# Supplementary Note: Stepwise Redesign of a Nanobody Against Ribosomal Protein L7Ae

Target, ribosomal protein L7Ae from *Lutispora thermophila* (possibly one domain of it): MLGMAYKAGQVVTGEDTTRNAIRKNRVKLLIIAEDASDNTKKRFINSSVYYNVPYVICLTKIEMSRSLGQKIRSVAGIIDEGIAKYLMNLVENCV

Starting nanobody, numbered sequentially from its first residue: QVQLVESGGGSVQAGGSLRLSCAASGSDFSRYIMGWYRQAPGKQRELVAAIIDPDTTNYADFVKGRFTISRDNAKNTVYLQMNSLKPEDTAVYYCKAIDLYRGPIGGRYNYWGQGTQVTVSS

Predicted complex (target, then binder):
Amino acid sequence: MLGMAYKAGQVVTGEDTTRNAIRKNRVKLLIIAEDASDNTKKRFINSSVYYNVPYVICLTKIEMSRSLGQKIRSVAGIIDEGIAKYLMNLVENCV
Amino acid sequence: QVQLVESGGGSVQAGGSLRLSCAASGSDFSRYIMGWYRQAPGKQRELVAAIIDPDTTNYADFVKGRFTISRDNAKNTVYLQMNSLKPEDTAVYYCKAIDLYRGPIGGRYNYWGQGTQVTVSS
Repeated sequence: MLGMAYKAGQVVTGEDTTRNAIRKNRVKLLIIAEDASDNTKKRFINSSVYYNVPYVICLTKIEMSRSLGQKIRSVAGIIDEGIAKYLMNLVENCV
Repeated sequence: QVQLVESGGGSVQAGGSLRLSCAASGSDFSRYIMGWYRQAPGKQRELVAAIIDPDTTNYADFVKGRFTISRDNAKNTVYLQMNSLKPEDTAVYYCKAIDLYRGPIGGRYNYWGQGTQVTVSS
């Protein structure tokens, strides 16, 4: 799901890219890796609260990289609202 | 799972101060992001301040250093110290708790208090 959405431009990754997308109100769901650094978690949680973006702490960096077909990533921002709603129902069991 | 009770609201003259408190009960308080929001008549509810821990806070631009959010995890309480109050600060102030790990997914896993009125006279 994430890998195809990424190639279609429906997911952003990388800390700087994702933060910019959050500020521009493009992100409908933010996924923060479970093993992201405390600094990364706090920065993105703060941004999510400030911009009123739903987020979840779910997946390891390795699991996220495997889903995206990309190198190790700490965060993924879901751009498409339909995909975000679908993923929210799936990730409720992450915590 | 979390119940929030605000207190400390009231009427003050412009330039005055108030300290809002929000007592939480139920679940592990340290697991929540705590925030203060406000809603003036005819307006949408807006963020005032939020706190994860003492080193990680957010303030809305209109606060401009006048308010300070803090939390005491031993007392399960979050505070908003409001200084240099202006008539524009008149609103109902709401306490909010957001589950740190799940965030505000679809409006779930976050909890609101009933609100406390703050009225600032010119």

All structures here are computed models, and whether each change helps or hurts binding is likewise a computational prediction that no experiment has confirmed.

## 1. Ile33Ala

The starting nanobody serves as the first template. Its Ile33, in CDR1, packs against Ile45 and Tyr55 of the target. The swap to alanine keeps the position nonpolar but removes most of the side chain.

The predicted effect is positive, and the candidate becomes the new template. Ala33 itself has no lasting contact with the target. Instead, the binder's Ile52 and Thr56 now pack on target Asn46, and its Ile98 packs on target Val49. A likely reason is that the smaller side chain leaves room for these neighbors to settle closer.

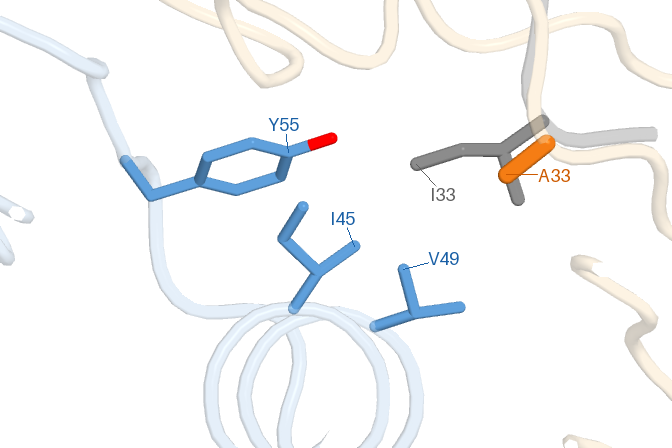
Close-up of Ile33Ala, with the old side chain in gray, the new one in orange, and target residues Ile45, Val49 and Tyr55 in blue. Each close-up shows one of several predicted models, with close polar atoms joined by dashes; the text follows the consensus of the predictions, so the two can differ.

## 2. Arg102Leu

Arg102 lies in CDR3. In the template it makes only light contact with a group of target residues: Tyr55, Val56, Val91, Glu92, Cys94 and Val95. The swap to leucine replaces a long, positively charged side chain with a shorter, greasy one.

For this candidate the predicted effect is strongly negative, and the template keeps Arg102. The model no longer places the binder with confidence, so no new contacts can be read. Leucine suits the nearby valines, but it carries no charge to complement the acidic Glu92, which may be part of the problem.

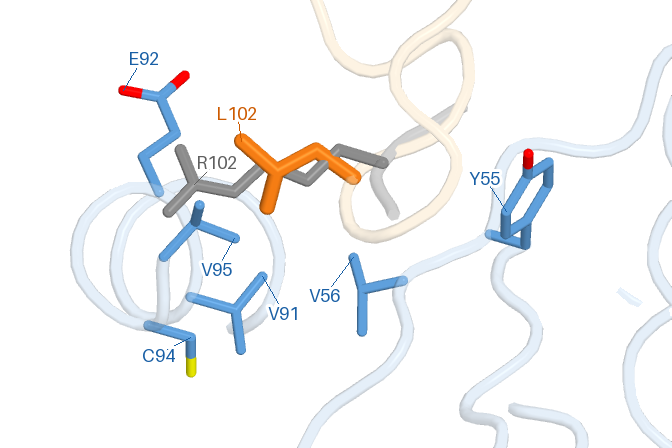
Close-up of Arg102Leu with target residues Tyr55, Val56, Val91, Glu92, Cys94 and Val95.

## 3. Ile98Met

Ile98, near the start of CDR3, packs on target Val49, a contact that appeared with Ala33. Methionine is also hydrophobic, but it is unbranched and more flexible.

The predicted effect is negative, though not among the severe ones, and Ile98 stays in the template. The candidate has no reliably modelled position on the target. Since both side chains are nonpolar, the contacts alone do not explain the loss.

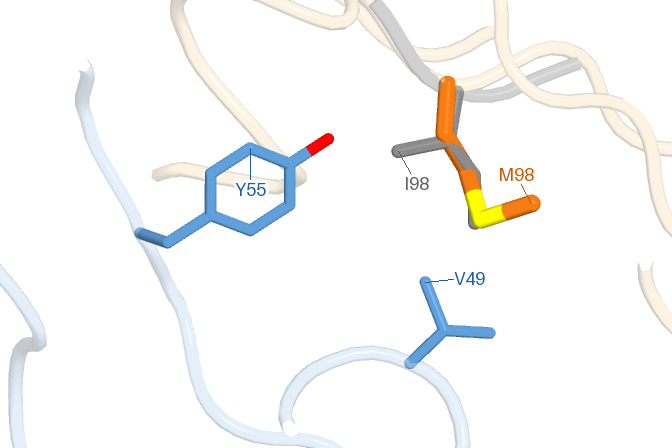
Close-up of Ile98Met with target residues Val49 and Tyr55.

## 4. Asp99Asn/Tyr101Ile

Two CDR3 swaps come together here. The backbone of Asp99 hydrogen-bonds to target Tyr55. Tyr101 pairs backbone to backbone with target Ile57, and its ring packs on Ile57 and Val95. Asparagine removes the negative charge at 99, while isoleucine removes the aromatic ring at 101.

Together, the swaps have a strongly negative predicted effect, and neither is carried forward. The modelled binding position is lost, so there are no dependable new contacts to compare. Because both residues changed at once, this candidate cannot show which swap does the damage.

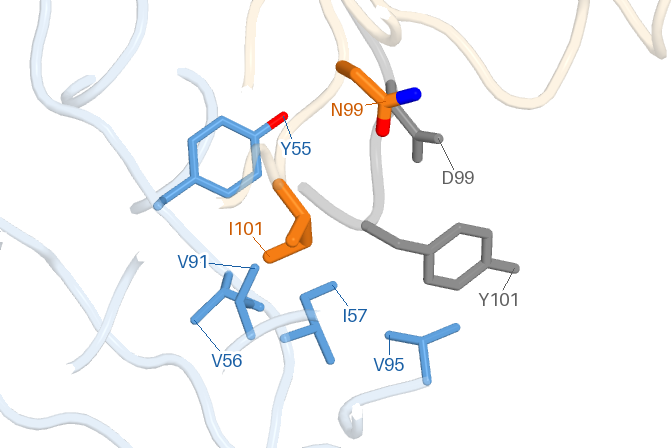
Close-up of Asp99Asn/Tyr101Ile, laid onto the earlier design's pose, with target residues Tyr55, Val56, Ile57, Val91 and Val95.

## 5. Tyr109Val

Tyr109, toward the end of CDR3, hydrogen-bonds to target Glu92. Valine is smaller and has no polar group in its side chain.

A large negative effect is predicted, and the template retains Tyr109. The model finds no trustworthy arrangement for the candidate. The likely reason is that valine cannot replace the tyrosine's hydrogen bond to Glu92, leaving that acidic residue without a polar partner at this position.

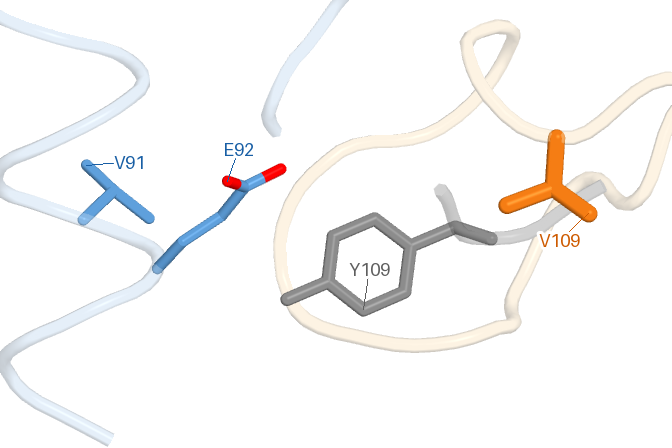
Close-up of Tyr109Val with target residues Val91 and Glu92.

## 6. Tyr101Arg

This swap returns to Tyr101, which in the template pairs through its backbone with target Ile57 and packs on Ile57 and Val95. Arginine exchanges the aromatic ring for a long, positively charged side chain.

The predicted effect is strongly positive, and Arg101 enters the template. The backbone pairing and the packing on Ile57 both persist, while the contact with Val95 drops away. In its place comes a salt bridge to target Glu34. Nearby, the binder's Arg102 now packs on target Val56. The new pairing of opposite charges probably accounts for much of the predicted gain.

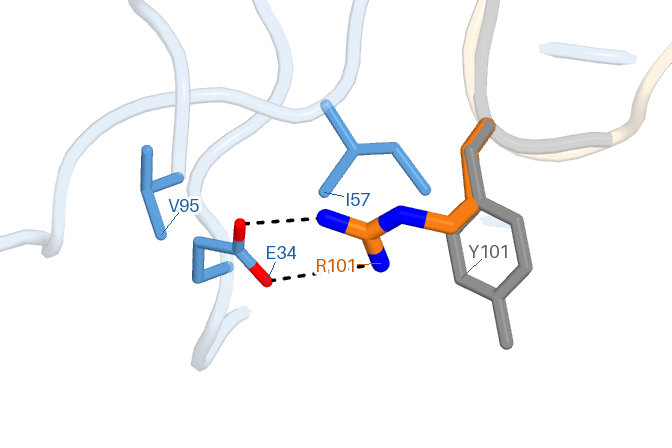
Close-up of Tyr101Arg with target residues Glu34, Ile57 and Val95.

## 7. Pro104Leu/Asn110Ser

Both swaps fall in CDR3. Pro104 only grazes target Pro54 and Tyr55, and Asn110 has no lasting contact with the target. Leucine gives position 104 a longer, more flexible hydrophobic side chain, while serine makes position 110 smaller but keeps it polar.

The pair has a positive predicted effect, and both swaps join the template. Leu104 packs on target Asn52, Val53 and Tyr55, whereas Ser110 still has no lasting contact. Elsewhere, the binder's Asp61 gains a hydrogen bond to target Tyr50. The added hydrophobic contact at 104 is a plausible source of the gain, but the two swaps are not separated here.

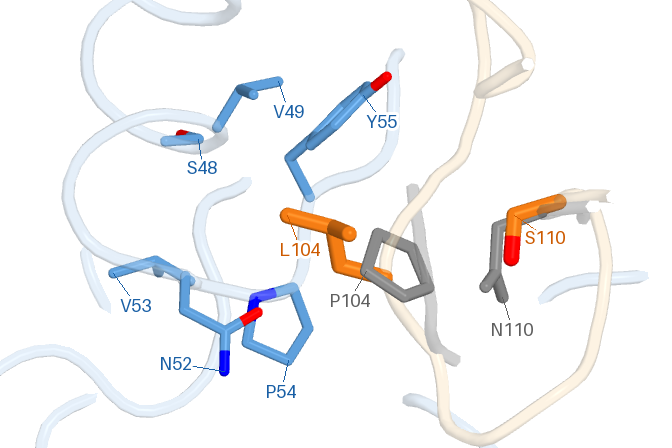
Close-up of Pro104Leu/Asn110Ser with target residues Ser48, Val49, Asn52, Val53, Pro54 and Tyr55.

## 8. Asn58Glu

Asn58, in CDR2, is closely engaged with the target. Its side chain hydrogen-bonds to both the backbone and the side chain of Asn46, and it packs on Asn46 and Tyr50. Glutamate is longer and negatively charged.

The predicted effect is negative by a wide margin, so Asn58 stays. No dependable placement of the candidate emerges. The larger, charged side chain probably cannot reproduce the compact set of contacts that asparagine makes with Asn46.

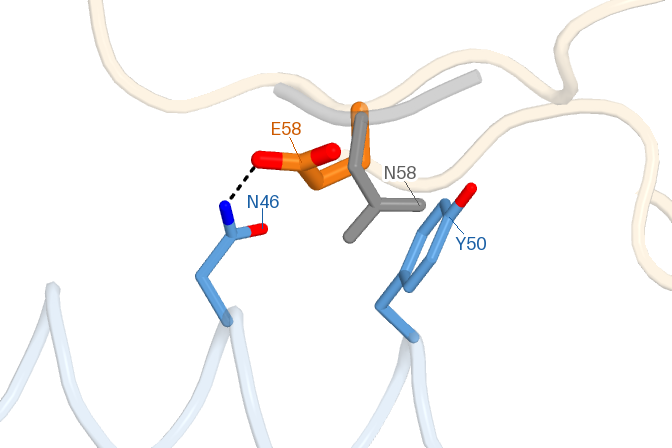
Close-up of Asn58Glu with target residues Asn46 and Tyr50.

## 9. Asp99Gln

Asp99 is changed alone this time. Its backbone hydrogen-bonds to target Tyr55. Glutamine is longer and uncharged.

This single swap has a strongly negative predicted effect, and the template keeps Asp99. Confidence in the modelled complex collapses. The recorded hydrogen bond comes from the backbone, which glutamine also has, so the contacts do not explain why the side chain matters so much.

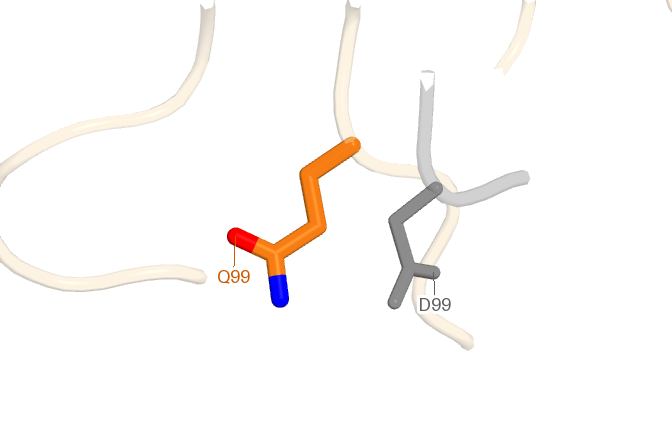
Close-up of Asp99Gln, where no target residue is near enough to be drawn.

## 10. Arg101Pro

Arg101, now part of the template, forms a salt bridge with target Glu34, pairs through its backbone with Ile57 and packs on Ile57. Proline is short, rigid and uncharged.

Here the predicted effect is negative and large, and Arg101 remains. The candidate does not settle into a confident position. Proline cannot form the salt bridge to Glu34, which likely contributes to the loss.

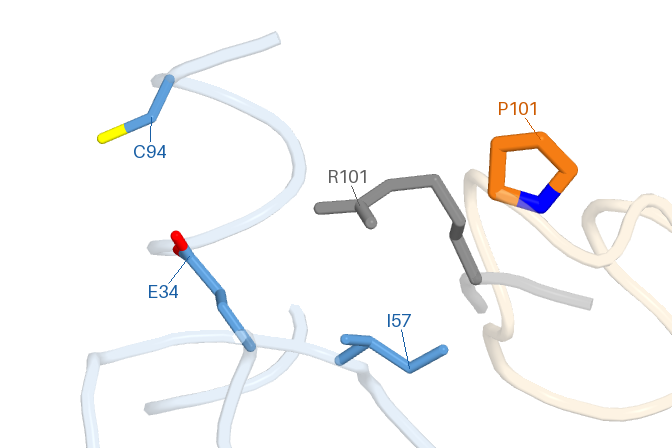
Close-up of Arg101Pro with target residues Glu34, Ile57 and Cys94.

## 11. Tyr59Ala/Gly103Ser

One swap is in CDR2 and the other in CDR3. Tyr59 lightly touches target Tyr50, and alanine removes its aromatic ring. Gly103 pairs backbone to backbone with target Tyr55, and serine adds a small polar side chain there.

The combined predicted effect is strongly negative, and both original residues are kept. The model gives no clear picture of how this candidate would sit on the target. Gly103 has the more substantial contact of the two, but the result cannot be assigned to either swap.

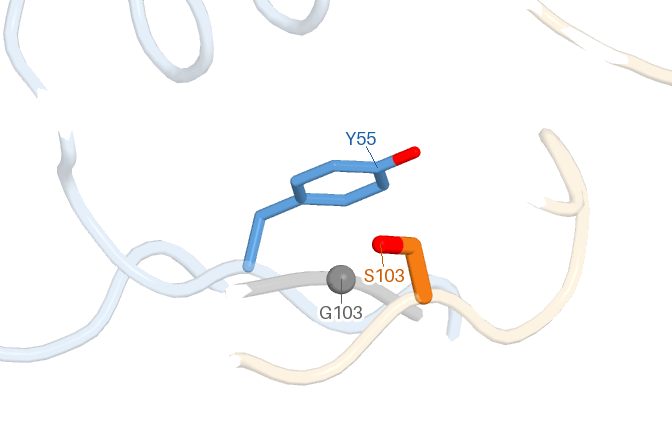
Close-up of the Gly103Ser swap with target residue Tyr55.

## 12. Arg102Lys

In the current template, Arg102 packs on target Val56 and Val91. Lysine is also long and positively charged, but its charged end is smaller.

The predicted effect is close to neutral, and the template keeps arginine. Lys102 still packs on Val56, and its side chain hydrogen-bonds to the backbone of Val91 and Cys94. The shared length and positive charge probably explain why this exchange is tolerated.

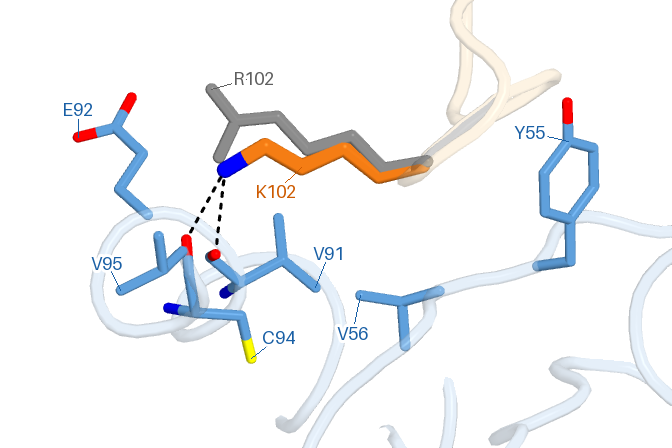
Close-up of Arg102Lys with target residues Tyr55, Val56, Val91, Glu92, Cys94 and Val95.

## 13. Leu104Val

Leu104, from the current template, packs on target Asn52, Val53 and Tyr55. Valine is hydrophobic as well, but shorter.

The prediction is strongly negative, and Leu104 stays. Val104 makes only light contact with Pro54 and Tyr55. The change also reaches CDR2: the binder's Ile52 loses its packing on target Lys42 and Asn46, and Asp53 loses its packing on Lys42. A new backbone hydrogen bond from Leu100 to Tyr55 does not make up for this. Valine is probably too short to fill the space leucine occupies.

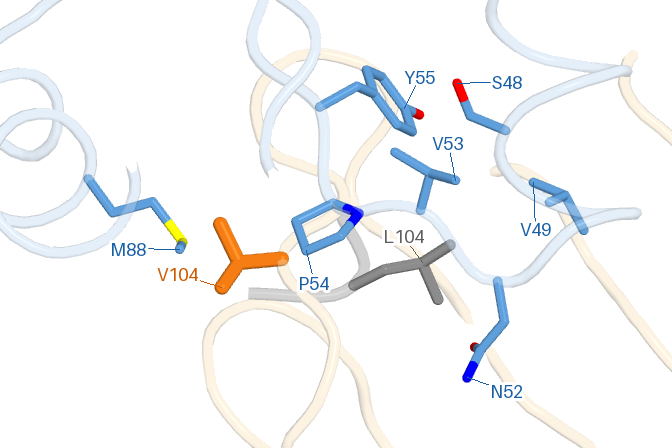
Close-up of Leu104Val with target residues Ser48, Val49, Asn52, Val53, Pro54, Tyr55 and Met88.

## 14. Asn58Arg

Asn58 is tested again, with its side-chain hydrogen bonds to the backbone and side chain of target Asn46 and its packing on Asn46 and Tyr50. Arginine is much larger and positively charged.

Again the predicted effect is negative and large, and asparagine is retained. The candidate's placement on the target is not reliable. Glutamate and arginine carry opposite charges yet both fare badly, so the size they share, or the presence of any charge, may be what this site disfavors.

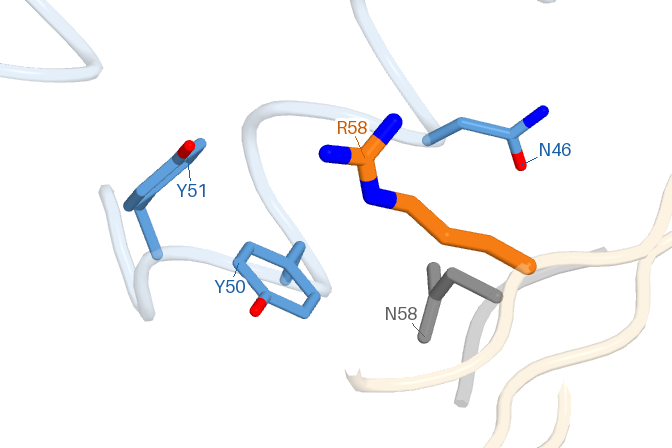
Close-up of Asn58Arg with target residues Asn46, Tyr50 and Tyr51.

## 15. Arg102Asn/Arg108Lys

Two CDR3 arginines change together. Arg102 packs on target Val56 and Val91, and the side chain of Arg108 hydrogen-bonds to the backbone of Met88. Asparagine is short and uncharged, whereas lysine preserves the positive charge at 108.

The predicted effect of the pair is strongly negative, and neither swap is adopted. Asn102 only lightly touches Tyr55, Val56 and Val91, while Lys108 forms a salt bridge with Glu92. Around them, Arg101 gives up its packing on Ile57 for a side-chain hydrogen bond to that residue's backbone, Leu104 loses its packing on Tyr55, and Tyr109 loses its hydrogen bond to Glu92. The short, neutral Asn102 may contribute, but the pair does not isolate its effect.

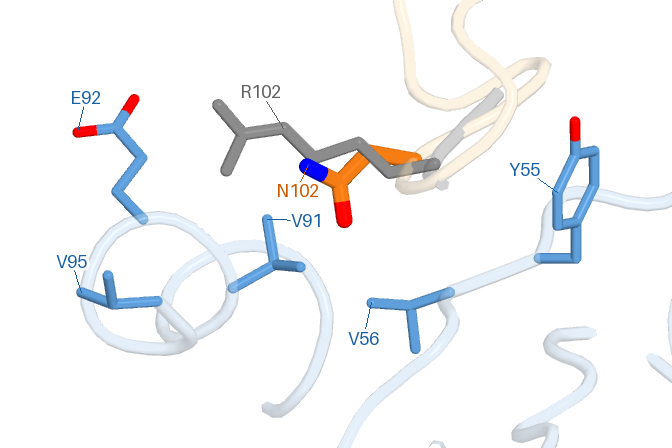
Close-up of the Arg102Asn swap with target residues Tyr55, Val56, Val91, Glu92 and Val95.

## 16. Arg101Met/Arg108Ile

Arg101 forms a salt bridge with target Glu34, along with its backbone pairing and packing on Ile57. Arg108 reaches the backbone of Met88 with a side-chain hydrogen bond. Methionine and isoleucine replace both charged side chains with hydrophobic ones.

A strongly negative effect is predicted, and both arginines remain in the template. The modelled complex is no longer credible enough to yield contacts. Loss of the charge that pairs with Glu34 is a likely contributor, though the share due to position 108 is unknown.

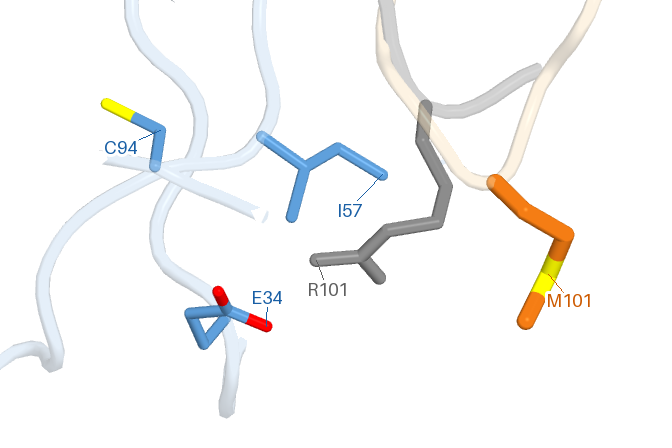
Close-up of the Arg101Met swap, laid onto the earlier design's pose, with target residues Glu34, Ile57 and Cys94.

## 17. Arg102Gln

Arg102, packed on target Val56 and Val91, is changed alone. Glutamine is polar and fairly long, but uncharged.

The predicted effect is negative, to a moderate degree, and arginine stays. Gln102 packs on Val56 and Val95. Other contacts disappear: Asp61 and Tyr109 lose their hydrogen bonds to target Tyr50 and Glu92, and Ile105 loses its packing on Val91. The result suggests that a positive charge is useful at 102, beyond polarity alone.

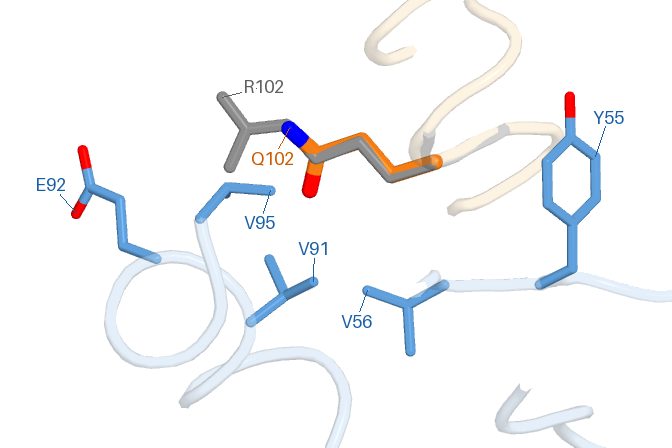
Close-up of Arg102Gln with target residues Tyr55, Val56, Val91, Glu92 and Val95.

## 18. Ile52Gln

Ile52, in CDR2, packs on target Lys42, Ile45 and Asn46. Glutamine exchanges a hydrophobic side chain for a polar one.

The predicted effect is roughly neutral, and the template keeps isoleucine. Gln52 still packs on Ile45, and its side chain hydrogen-bonds to the backbone of Lys42. The packing on Asn46 is gone, as is that between the binder's Asp53 and Lys42. The new hydrogen bond probably offsets the lost packing.

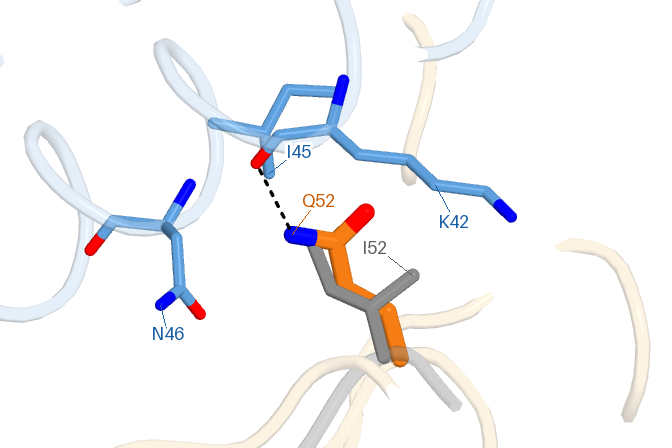
Close-up of Ile52Gln with target residues Lys42, Ile45 and Asn46.

## 19. Tyr59Leu

Tyr59, in CDR2, makes light contact with target Tyr50. Leucine is hydrophobic but not aromatic.

Little change is predicted, and tyrosine stays in the template. Leu59 touches Tyr50 just as lightly, although the binder's Asp61 loses its hydrogen bond to that residue. With so little contact at 59 before or after, a near-neutral result is unsurprising.

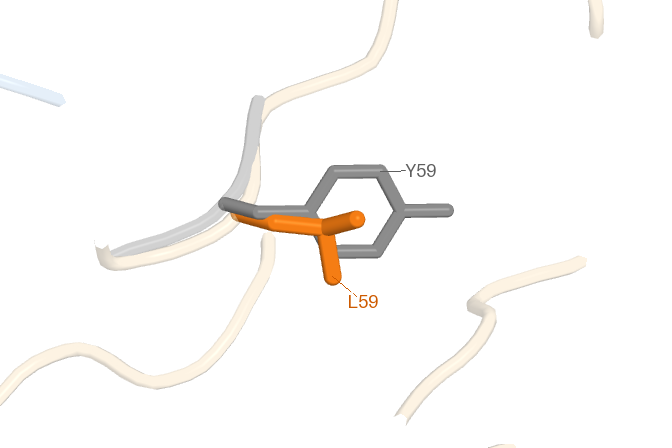
Close-up of Tyr59Leu, where no target residue is near enough to be drawn.

## Final design

The best design carries Ile33Ala, Tyr101Arg, Pro104Leu and Asn110Ser. Compared with the starting nanobody, its predicted improvement is large, and its modelled interface is confident.

Final nanobody: QVQLVESGGGSVQAGGSLRLSCAASGSDFSRYAMGWYRQAPGKQRELVAAIIDPDTTNYADFVKGRFTISRDNAKNTVYLQMNSLKPEDTAVYYCKAIDLRRGLIGGRYSYWGQGTQVTVSS

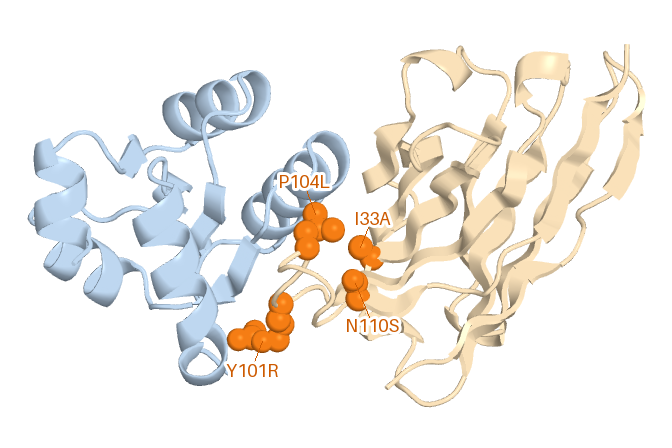
The whole final complex, with the target in pale blue, the binder in pale orange, and the side chains that differ from the start as orange spheres.

## What this target wants from a binder

The predictions favor a CDR3 that combines charge, hydrophobic packing and backbone pairing. Position 101 does best with arginine, whose positive charge meets target Glu34. Tyrosine is predicted to be weaker there, and proline fails. Position 102 favors a long, positively charged side chain: arginine and lysine are nearly equal, while glutamine and leucine lose ground.

Position 104 calls for leucine, which packs on Asn52, Val53 and Tyr55; valine is too small a substitute. Leucine's advantage over proline was seen only alongside Asn110Ser. Tyrosine at 109 is favored for its hydrogen bond to Glu92, and isoleucine is preferred to methionine at 98. Aspartate at 99 should be kept, although the contacts do not reveal why.

In CDR2, asparagine at 58 fits closely against Asn46, and larger charged residues should be avoided. Position 52 accepts either isoleucine or glutamine, and position 59 accepts tyrosine or leucine. In CDR1, a small alanine at 33 is favored over isoleucine.

Some questions stay open. Positions 103 and 108 changed only alongside other residues, so their own contributions are unresolved. Asp53, which forms a salt bridge with Lys42, was never varied; keeping it is a cautious choice, not a tested lesson.